The target is a BolA family transcriptional regulator from Pseudomonadota.

Target sequence: MNTEQAIRERLSVLHPSAVELRDDSDSHAGHAGHRPGGGSHWQLTIVSEAFRGQPPVARHRMVYEALGDLMKRDIHALQIEAFAPEQL

Starting antibody Fv, with the heavy chain (HC) and light chain (LC) each numbered sequentially: VH: QVQLVQSGAEVKKPGASVKVSCKASGYTFTDYPIHWVRQAPGQGLEWMGRINPNVGITKYAPRLQDRVTMTRDTSTSTVYMELSSLRSEDTAVYYCARKSGGERSKNFVWGQGTTVTVSS VL: DVVMTQSPLSLPVTLGQPASISCKSSQSTDQPGKYIILNWFQQRPGQSPRRLIYKASDRISGVPDRFSGSGSGTDFTLKISRVEAEDVGVYYCMQQTILLITFGQGTRLEIK

Structure prediction before any mutation:
Amino acid sequence: MNTEQAIRERLSVLHPSAVELRDDSDSHAGHAGHRPGGGSHWQLTIVSEAFRGQPPVARHRMVYEALGDLMKRDIHALQIEAFAPEQL
Amino acid sequence: QVQLVQSGAEVKKPGASVKVSCKASGYTFTDYPIHWVRQAPGQGLEWMGRINPNVGITKYAPRLQDRVTMTRDTSTSTVYMELSSLRSEDTAVYYCARKSGGERSKNFVWGQGTTVTVSS
Amino acid sequence: DVVMTQSPLSLPVTLGQPASISCKSSQSTDQPGKYIILNWFQQRPGQSPRRLIYKASDRISGVPDRFSGSGSGTDFTLKISRVEAEDVGVYYCMQQTILLITFGQGTRLEIK
């Protein structure tokens, strides 16, 4: 199971209506290297009813908690864009 | 009232850049993405991109991603759209827009538009 | 790249008669787990665009019930049951994802 699939499975606890992931690893490779498969730097856009009424800090915490140990092992950096449905 | 107020008209030469501002008021600036849409004379609408003012994440139309940059200043509740390497085809009215809020989606709130003219 | 294709591009209509505008997308809205919605916008002469329909068929509050949307997947239709003078303008379909927005070319509705 690749890192993207693992992220999507973990985020399912938030019951998202949308999850979009971009592997951003090559943009941080330092121009000298290429790492096939990437998987260390991610940009996440997620839409969930669970975020309704929650401030941004709480939404980010909910995402980090859902991802759990993936944040320690597989994900080096994560940019998060978390929306409640009415924000789209 | 939610308002988006844009900077004034610009006249530019080919090869230059333009930076258009859009100042938001009447709501929590960081709660909603700001979109940029342009319309050339006699032409249809073209979505250019959007910025999330909370985190600064941008998404750009693929046709423009090499030339467009969107930024924000949360202290002034202002977003900026910069288009570089201008061509005559970039002559258009440029709009910022935000989705109208509420439990159910409503219309967009639009800025008044900024005319950018690119000519020799 | 998503391409949205409208037909017709020009639509002359007699007052009181129905009008129908087609929109075809190169990307289906029926992708499980994806946020992909189809919208219809109206731009009256000299005005900013406004959304008429979201999610293919849901009319925005304040939009007259003579406007209706239908369709799914890649094929969508906007209908006006009885065209009125204030309906003159350009109509756009628009597909929205959480990443990108794409407009159709527009359909110019005129009273003939």

Every structure and binding outcome here comes from computational prediction, not from measurement.

The first trial examines HC isoleucine 57 to arginine, in CDR-H2, and predicted binding is diminished by it. The isoleucine lies against target Gln43, Gln79 and Glu81. Arginine gives up the packing with Gln79, but it forms a salt bridge to Glu81 and hydrogen bonds to target Thr45 and the Leu44 backbone. These new bonds may not repay the cost of stripping water from a charged group and holding a flexible side chain still. The starting design remains the current lead.

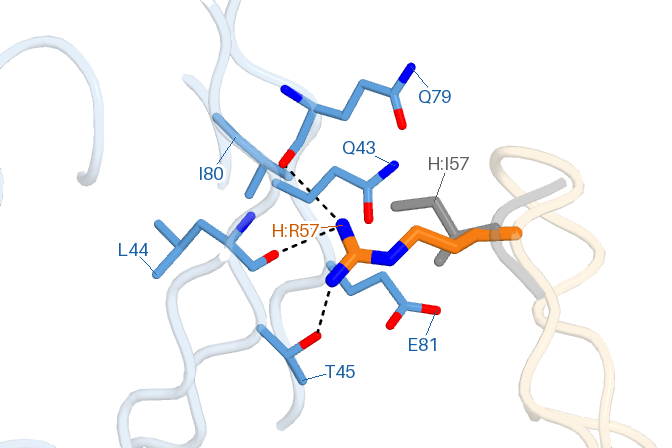
HC isoleucine 57 to arginine, with the old side chain in gray, the new one in orange, and target residues including Gln43, Thr45 and Glu81 in blue. Each close-up shows one of several predicted models, with close polar atoms joined by dashes; some don't hold up in repeat predictions, and the text doesn't count them.

If HC isoleucine 57 to arginine is introduced together with LC glutamine 96 to tryptophan, binding is expected to weaken. The arginine again pairs with target Glu81, this time also bonding to the backbones of Leu44 and Gln79. In CDR-L3, the tryptophan reaches target Leu88, whereas the glutamine has no consistent partner. The added hydrophobic contact apparently falls short of rescuing the arginine variant, and neither mutation is kept.

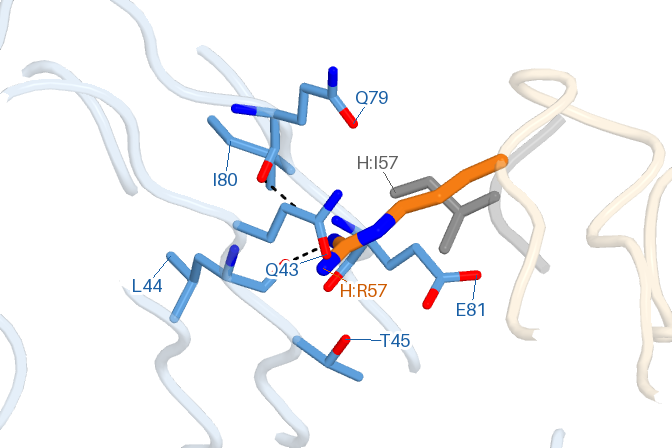
HC isoleucine 57 to arginine beside target Gln43, Leu44, Gln79 and Glu81.

The binder bearing HC arginine 50 to proline and HC lysine 59 to alanine is predicted to stick to the target far worse than the current lead. In the lead's CDR-H2, Arg50 forms a salt bridge with target Glu81, while Lys59 hydrogen bonds to target Gln43 and sits near the like charge of target Arg22. The variant cannot be placed reliably on the target, so its contacts are unknown. Neither replacement can make the original bonds, and proline may also distort the backbone, but the blame cannot be divided between them. Both are dropped.

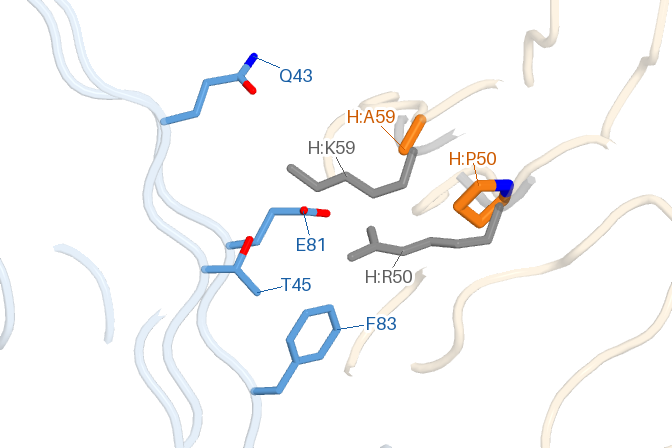
HC arginine 50 to proline and HC lysine 59 to alanine, with target Gln43, Thr45, Glu81 and Phe83.

What is modeled next is HC isoleucine 57 to histidine with LC tyrosine 35 to valine, and the pair appears to impair binding. Histidine keeps the isoleucine's neighbors and adds a hydrogen bond to target Gln79. In CDR-L1, valine still touches target Ala18, as the tyrosine does. The cost could come from greater polarity at HC 57, a smaller side chain at LC 35, or both. The current lead is unchanged.

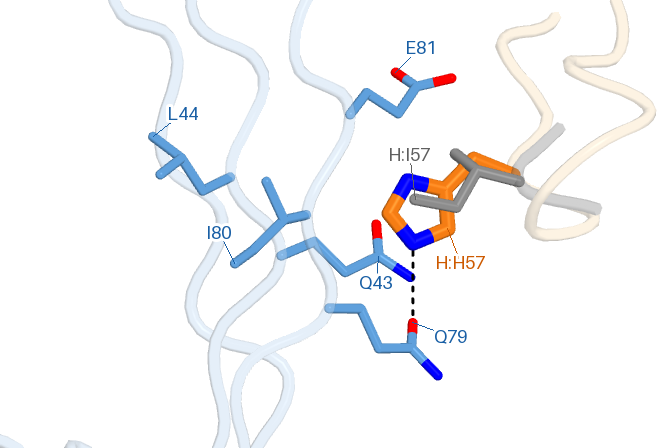
HC isoleucine 57 to histidine among target Gln43, Gln79 and Glu81.

According to the structural model, HC lysine 99 to proline, in CDR-H3, increases binding. The lysine rests against Leu88, the target's last residue, and hydrogen bonds to its backbone. Proline only grazes Leu88, but LC Gln96 now bonds to that backbone. One plausible reading is that removing a long, charged side chain lets the target's tail settle between the two antibody chains, with a neutral donor supplying the hydrogen bond. This variant becomes the current lead.

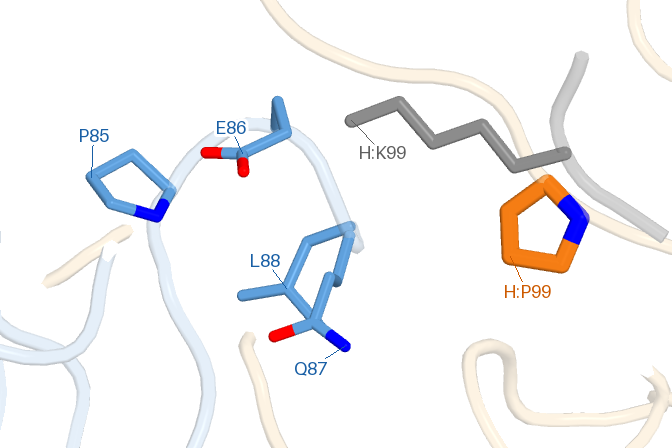
HC lysine 99 to proline next to target Pro85, Glu86, Gln87 and Leu88.

Binding is next assessed for the HC aspartate 31 to histidine variant, which is predicted to bind about as strongly as the current lead. In CDR-H1, Asp31 makes a backbone hydrogen bond to target Gln87, whereas histidine leans on target Pro56. Elsewhere, HC Arg50 gains contact with target Phe83, and HC Lys106 with target Glu86. Trading the hydrogen bond for packing seems to come out even, and Asp31 stays.

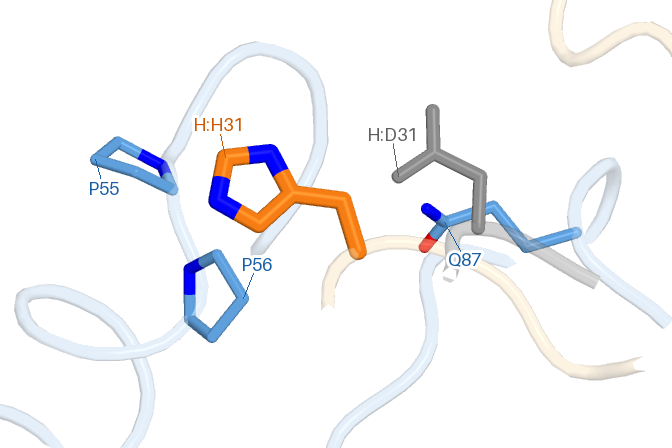
HC aspartate 31 to histidine, with target Pro55, Pro56 and Gln87.

Here HC valine 55 to threonine and LC tyrosine 35 to leucine are examined together, and predicted binding is essentially unaffected. Valine and threonine have similar shapes, and both merely brush target Ile80 and Glu81 from CDR-H2. LC Tyr35 lies against target Leu88 in the current lead, while leucine meets target Val47 instead. HC Ile57 also loses its contact with target Gln43. One hydrophobic partner may be standing in for another at LC 35, though the paired mutations could mask each other. Neither is carried forward.

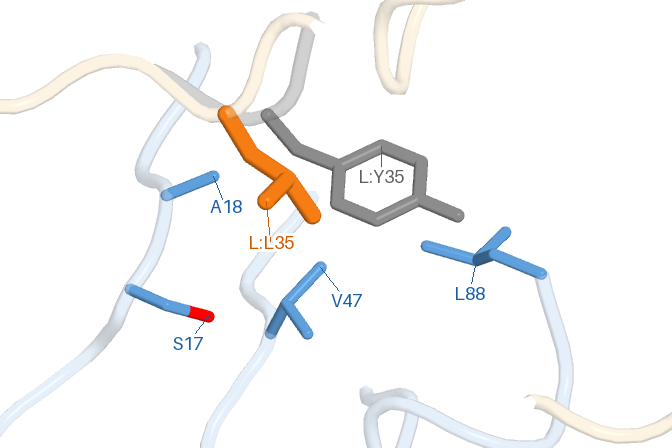
LC tyrosine 35 to leucine near target Ser17, Ala18, Val47 and Leu88.

If HC proline 99 to alanine is introduced, binding is expected to stay about the same. Alanine nestles against target Gln87 and Leu88, where proline makes only glancing contact with Leu88. HC Asn52 picks up target Phe83, and LC Ile98 lets go of target Val47. Since alanine does as well, the earlier gain probably owes more to removing lysine than to the rigidity of proline. The current lead keeps Pro99.

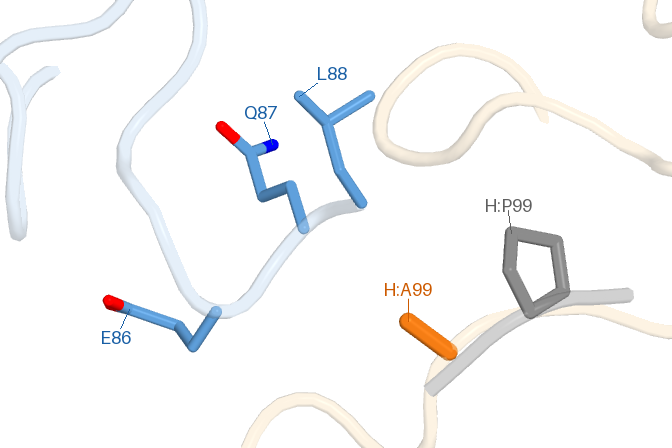
HC proline 99 to alanine beside target Glu86, Gln87 and Leu88.

The binder bearing LC isoleucine 98 to asparagine is predicted to hold the target less well than the current lead. This CDR-L3 isoleucine covers target Ala18, Glu20, Thr45 and Val47, all on strands. Asparagine makes no lasting contact, and the antibody shifts on the target. In the new position, HC Arg50 meets target Leu88, HC Lys59 pairs with target Glu20, and LC Tyr54 bonds to the backbone of target Glu86. However, HC Asp31 and Tyr32 both lose their hold on target Gln87. The amide may fit this partly nonpolar patch poorly enough to favor an inferior arrangement, and it is not kept.

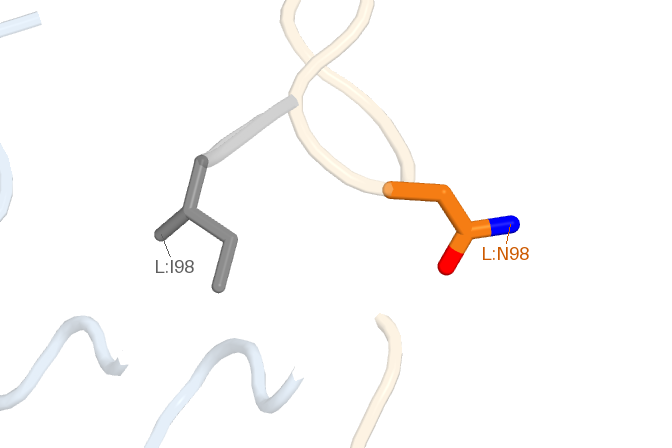
LC isoleucine 98 to asparagine, with the old binder superimposed on the new pose.

What is modeled in this trial is LC leucine 99 to aspartate, also in CDR-L3, and it appears to leave binding much as it is. Leucine lies along target Glu20, and aspartate replaces that contact with a negative charge close to another one. The contacts do not explain why this goes unpenalized, although exposure to water might soften the repulsion. Leu99 is retained.

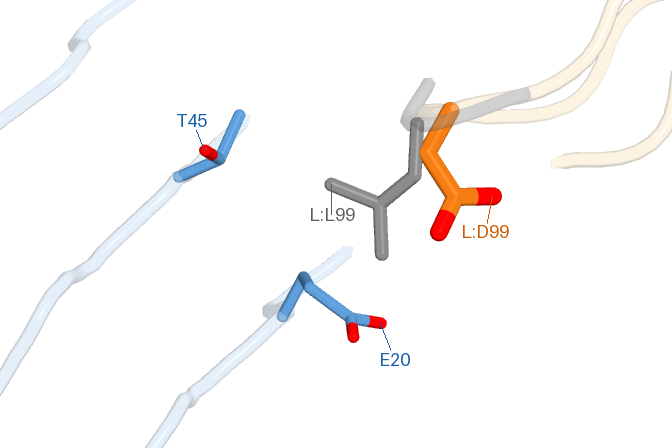
LC leucine 99 to aspartate, with target Glu20 and Thr45.

According to the structural model, combining HC asparagine 54 to tyrosine with LC tyrosine 35 to phenylalanine increases binding. In CDR-H2, the asparagine hardly reaches target Pro56, while tyrosine lies against both Pro56 and His60 on a target helix. At LC 35, phenylalanine keeps the contact with target Leu88 and adds Ala18. Aromatic rings generally sit well against proline and histidine, and losing a hydroxyl can suit nonpolar neighbors, so either mutation could be responsible. Both enter the current lead.

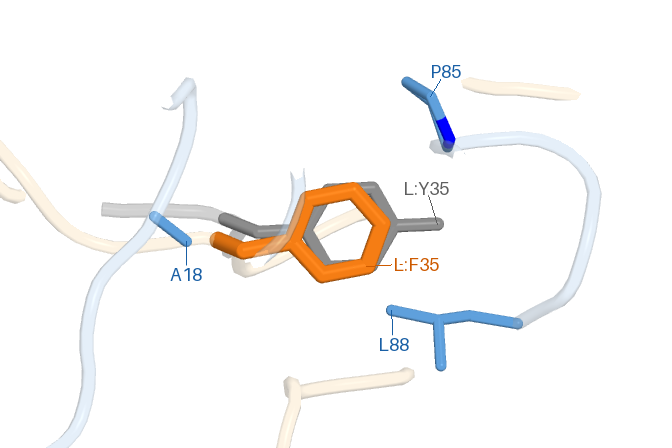
LC tyrosine 35 to phenylalanine among target Ala18, Pro85 and Leu88.

When the LC phenylalanine 35 to tryptophan variant is assessed, its computed binding is about as strong as that of the current lead. Tryptophan stays on target Leu88 but loses Ala18, and HC Ile57 comes away from target Gln43. The site seems to accommodate a larger ring without profiting from it, so Phe35 stays.

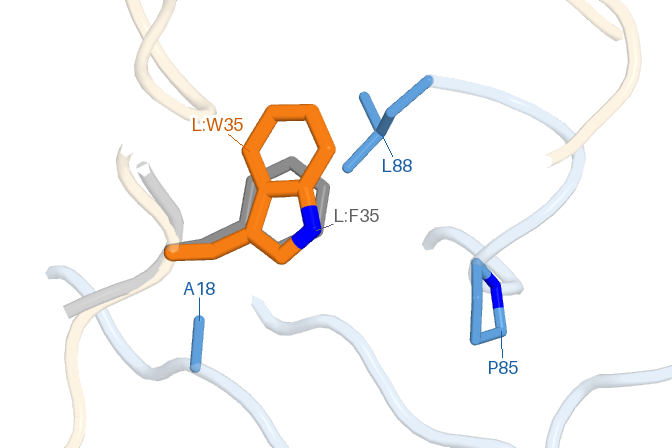
LC phenylalanine 35 to tryptophan, with target Ala18, Pro85 and Leu88.

Here HC isoleucine 57 to tyrosine is examined, and predicted binding is little changed by it. The ring preserves the packing with target Gln79 and Glu81 but not with Gln43, which also loses its hydrogen bond from HC Lys59. Set beside the arginine result, this suggests that the position tolerates bulk if the side chain is uncharged and largely nonpolar. The current lead keeps Ile57.

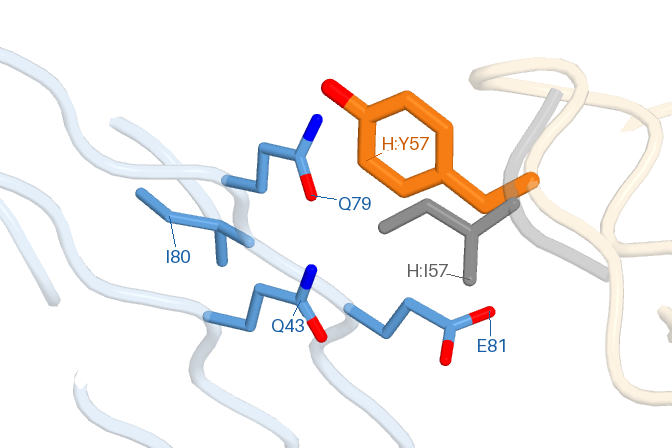
HC isoleucine 57 to tyrosine beside target Gln43, Gln79, Ile80 and Glu81.

If HC asparagine 52 to valine is introduced into CDR-H2, modeled binding remains roughly level. Asparagine both touches target Glu81 and hydrogen bonds to it. Valine cannot make that bond, but it stays against Glu81 and adds contact with target Phe83. The extra nonpolar packing plausibly offsets the lost bond, and the mutation is not adopted.

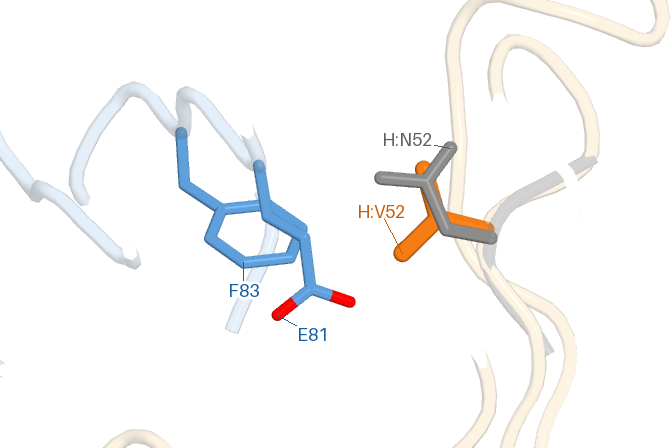
HC asparagine 52 to valine next to target Glu81 and Phe83.

The binder bearing LC isoleucine 98 to serine is predicted to stick to the target better than the current lead. Where isoleucine presses on target Ala18, Glu20, Thr45 and Val47, serine only skims those residues and Leu88. New packing appears elsewhere: HC Arg50 with target Phe83, LC Phe35 with target Pro85, and LC Leu99 with target Thr45. A small residue here may let the surrounding loops seat more closely. Asparagine is also polar yet fares worse, so size and shape look more important than polarity, though that trial uses an earlier lead. The serine is kept.

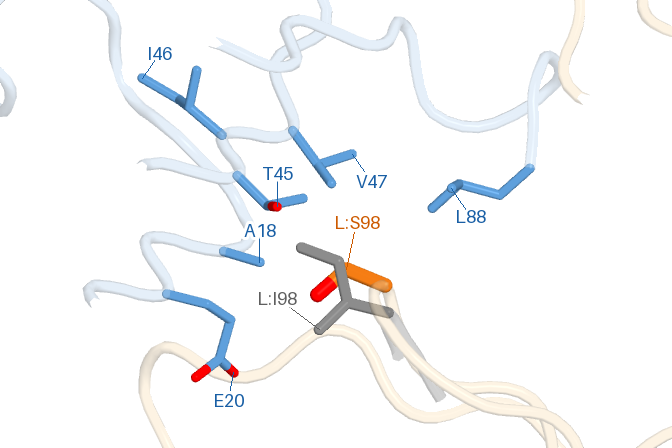
LC isoleucine 98 to serine, with target Ala18, Glu20, Thr45, Val47 and Leu88.

That variant is the best design overall, and its predicted binding is far better than that of the start, with a confidently modeled interface. It carries HC asparagine 54 to tyrosine, HC lysine 99 to proline, LC tyrosine 35 to phenylalanine and LC isoleucine 98 to serine.

Final sequence: VH: QVQLVQSGAEVKKPGASVKVSCKASGYTFTDYPIHWVRQAPGQGLEWMGRINPYVGITKYAPRLQDRVTMTRDTSTSTVYMELSSLRSEDTAVYYCARPSGGERSKNFVWGQGTTVTVSS VL: DVVMTQSPLSLPVTLGQPASISCKSSQSTDQPGKFIILNWFQQRPGQSPRRLIYKASDRISGVPDRFSGSGSGTDFTLKISRVEAEDVGVYYCMQQTSLLITFGQGTRLEIK

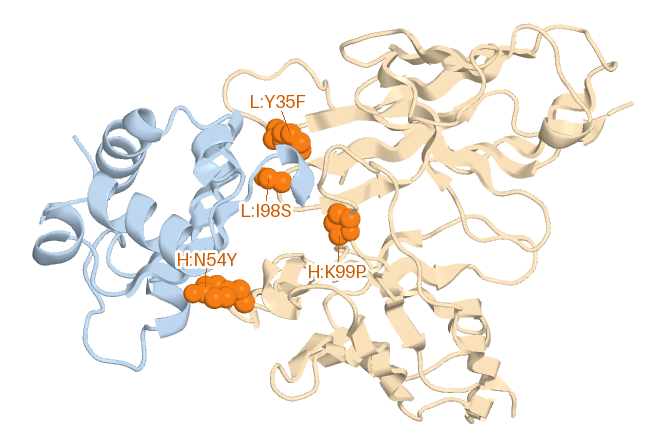
The whole final complex, with the target in pale blue, the binder in pale orange, and side chains that differ from the start as orange spheres.

The predictions favor a binder that grips the target's strands around Glu81 and Phe83 while also holding its tail at Gln87 and Leu88. On the strands, HC Arg50 supplies a positive partner for Glu81 and rests on Phe83, and HC Lys59 bonds to target Gln43. Nearby, HC 52 can be asparagine or valine, and HC 57 does best with an uncharged packing residue such as isoleucine or tyrosine. LC Lys34 offers another positive charge to target Glu20, though no trial tests it.

At the tail, HC Asp31 and Tyr32 hold target Gln87. The models prefer a compact, neutral residue such as proline or alanine at HC 99, with LC Gln96 bonding to the backbone of target Leu88. They also favor, as a pair, tyrosine at HC 54 against target Pro56 and His60 and phenylalanine at LC 35 against target Val47, Pro85 and Leu88. Other sizable hydrophobic residues appear tolerated at LC 35, while at LC 98 the small serine is the best of those tried.

The predictions argue against arginine at HC 57, lysine at HC 99 and asparagine at LC 98. They also disfavor histidine at HC 57 combined with valine at LC 35 and, most strongly, proline at HC 50 combined with alanine at HC 59. Extra bonds from a single side chain are a poor guide to predicted binding on this target, so judge each mutation by how the whole interface responds.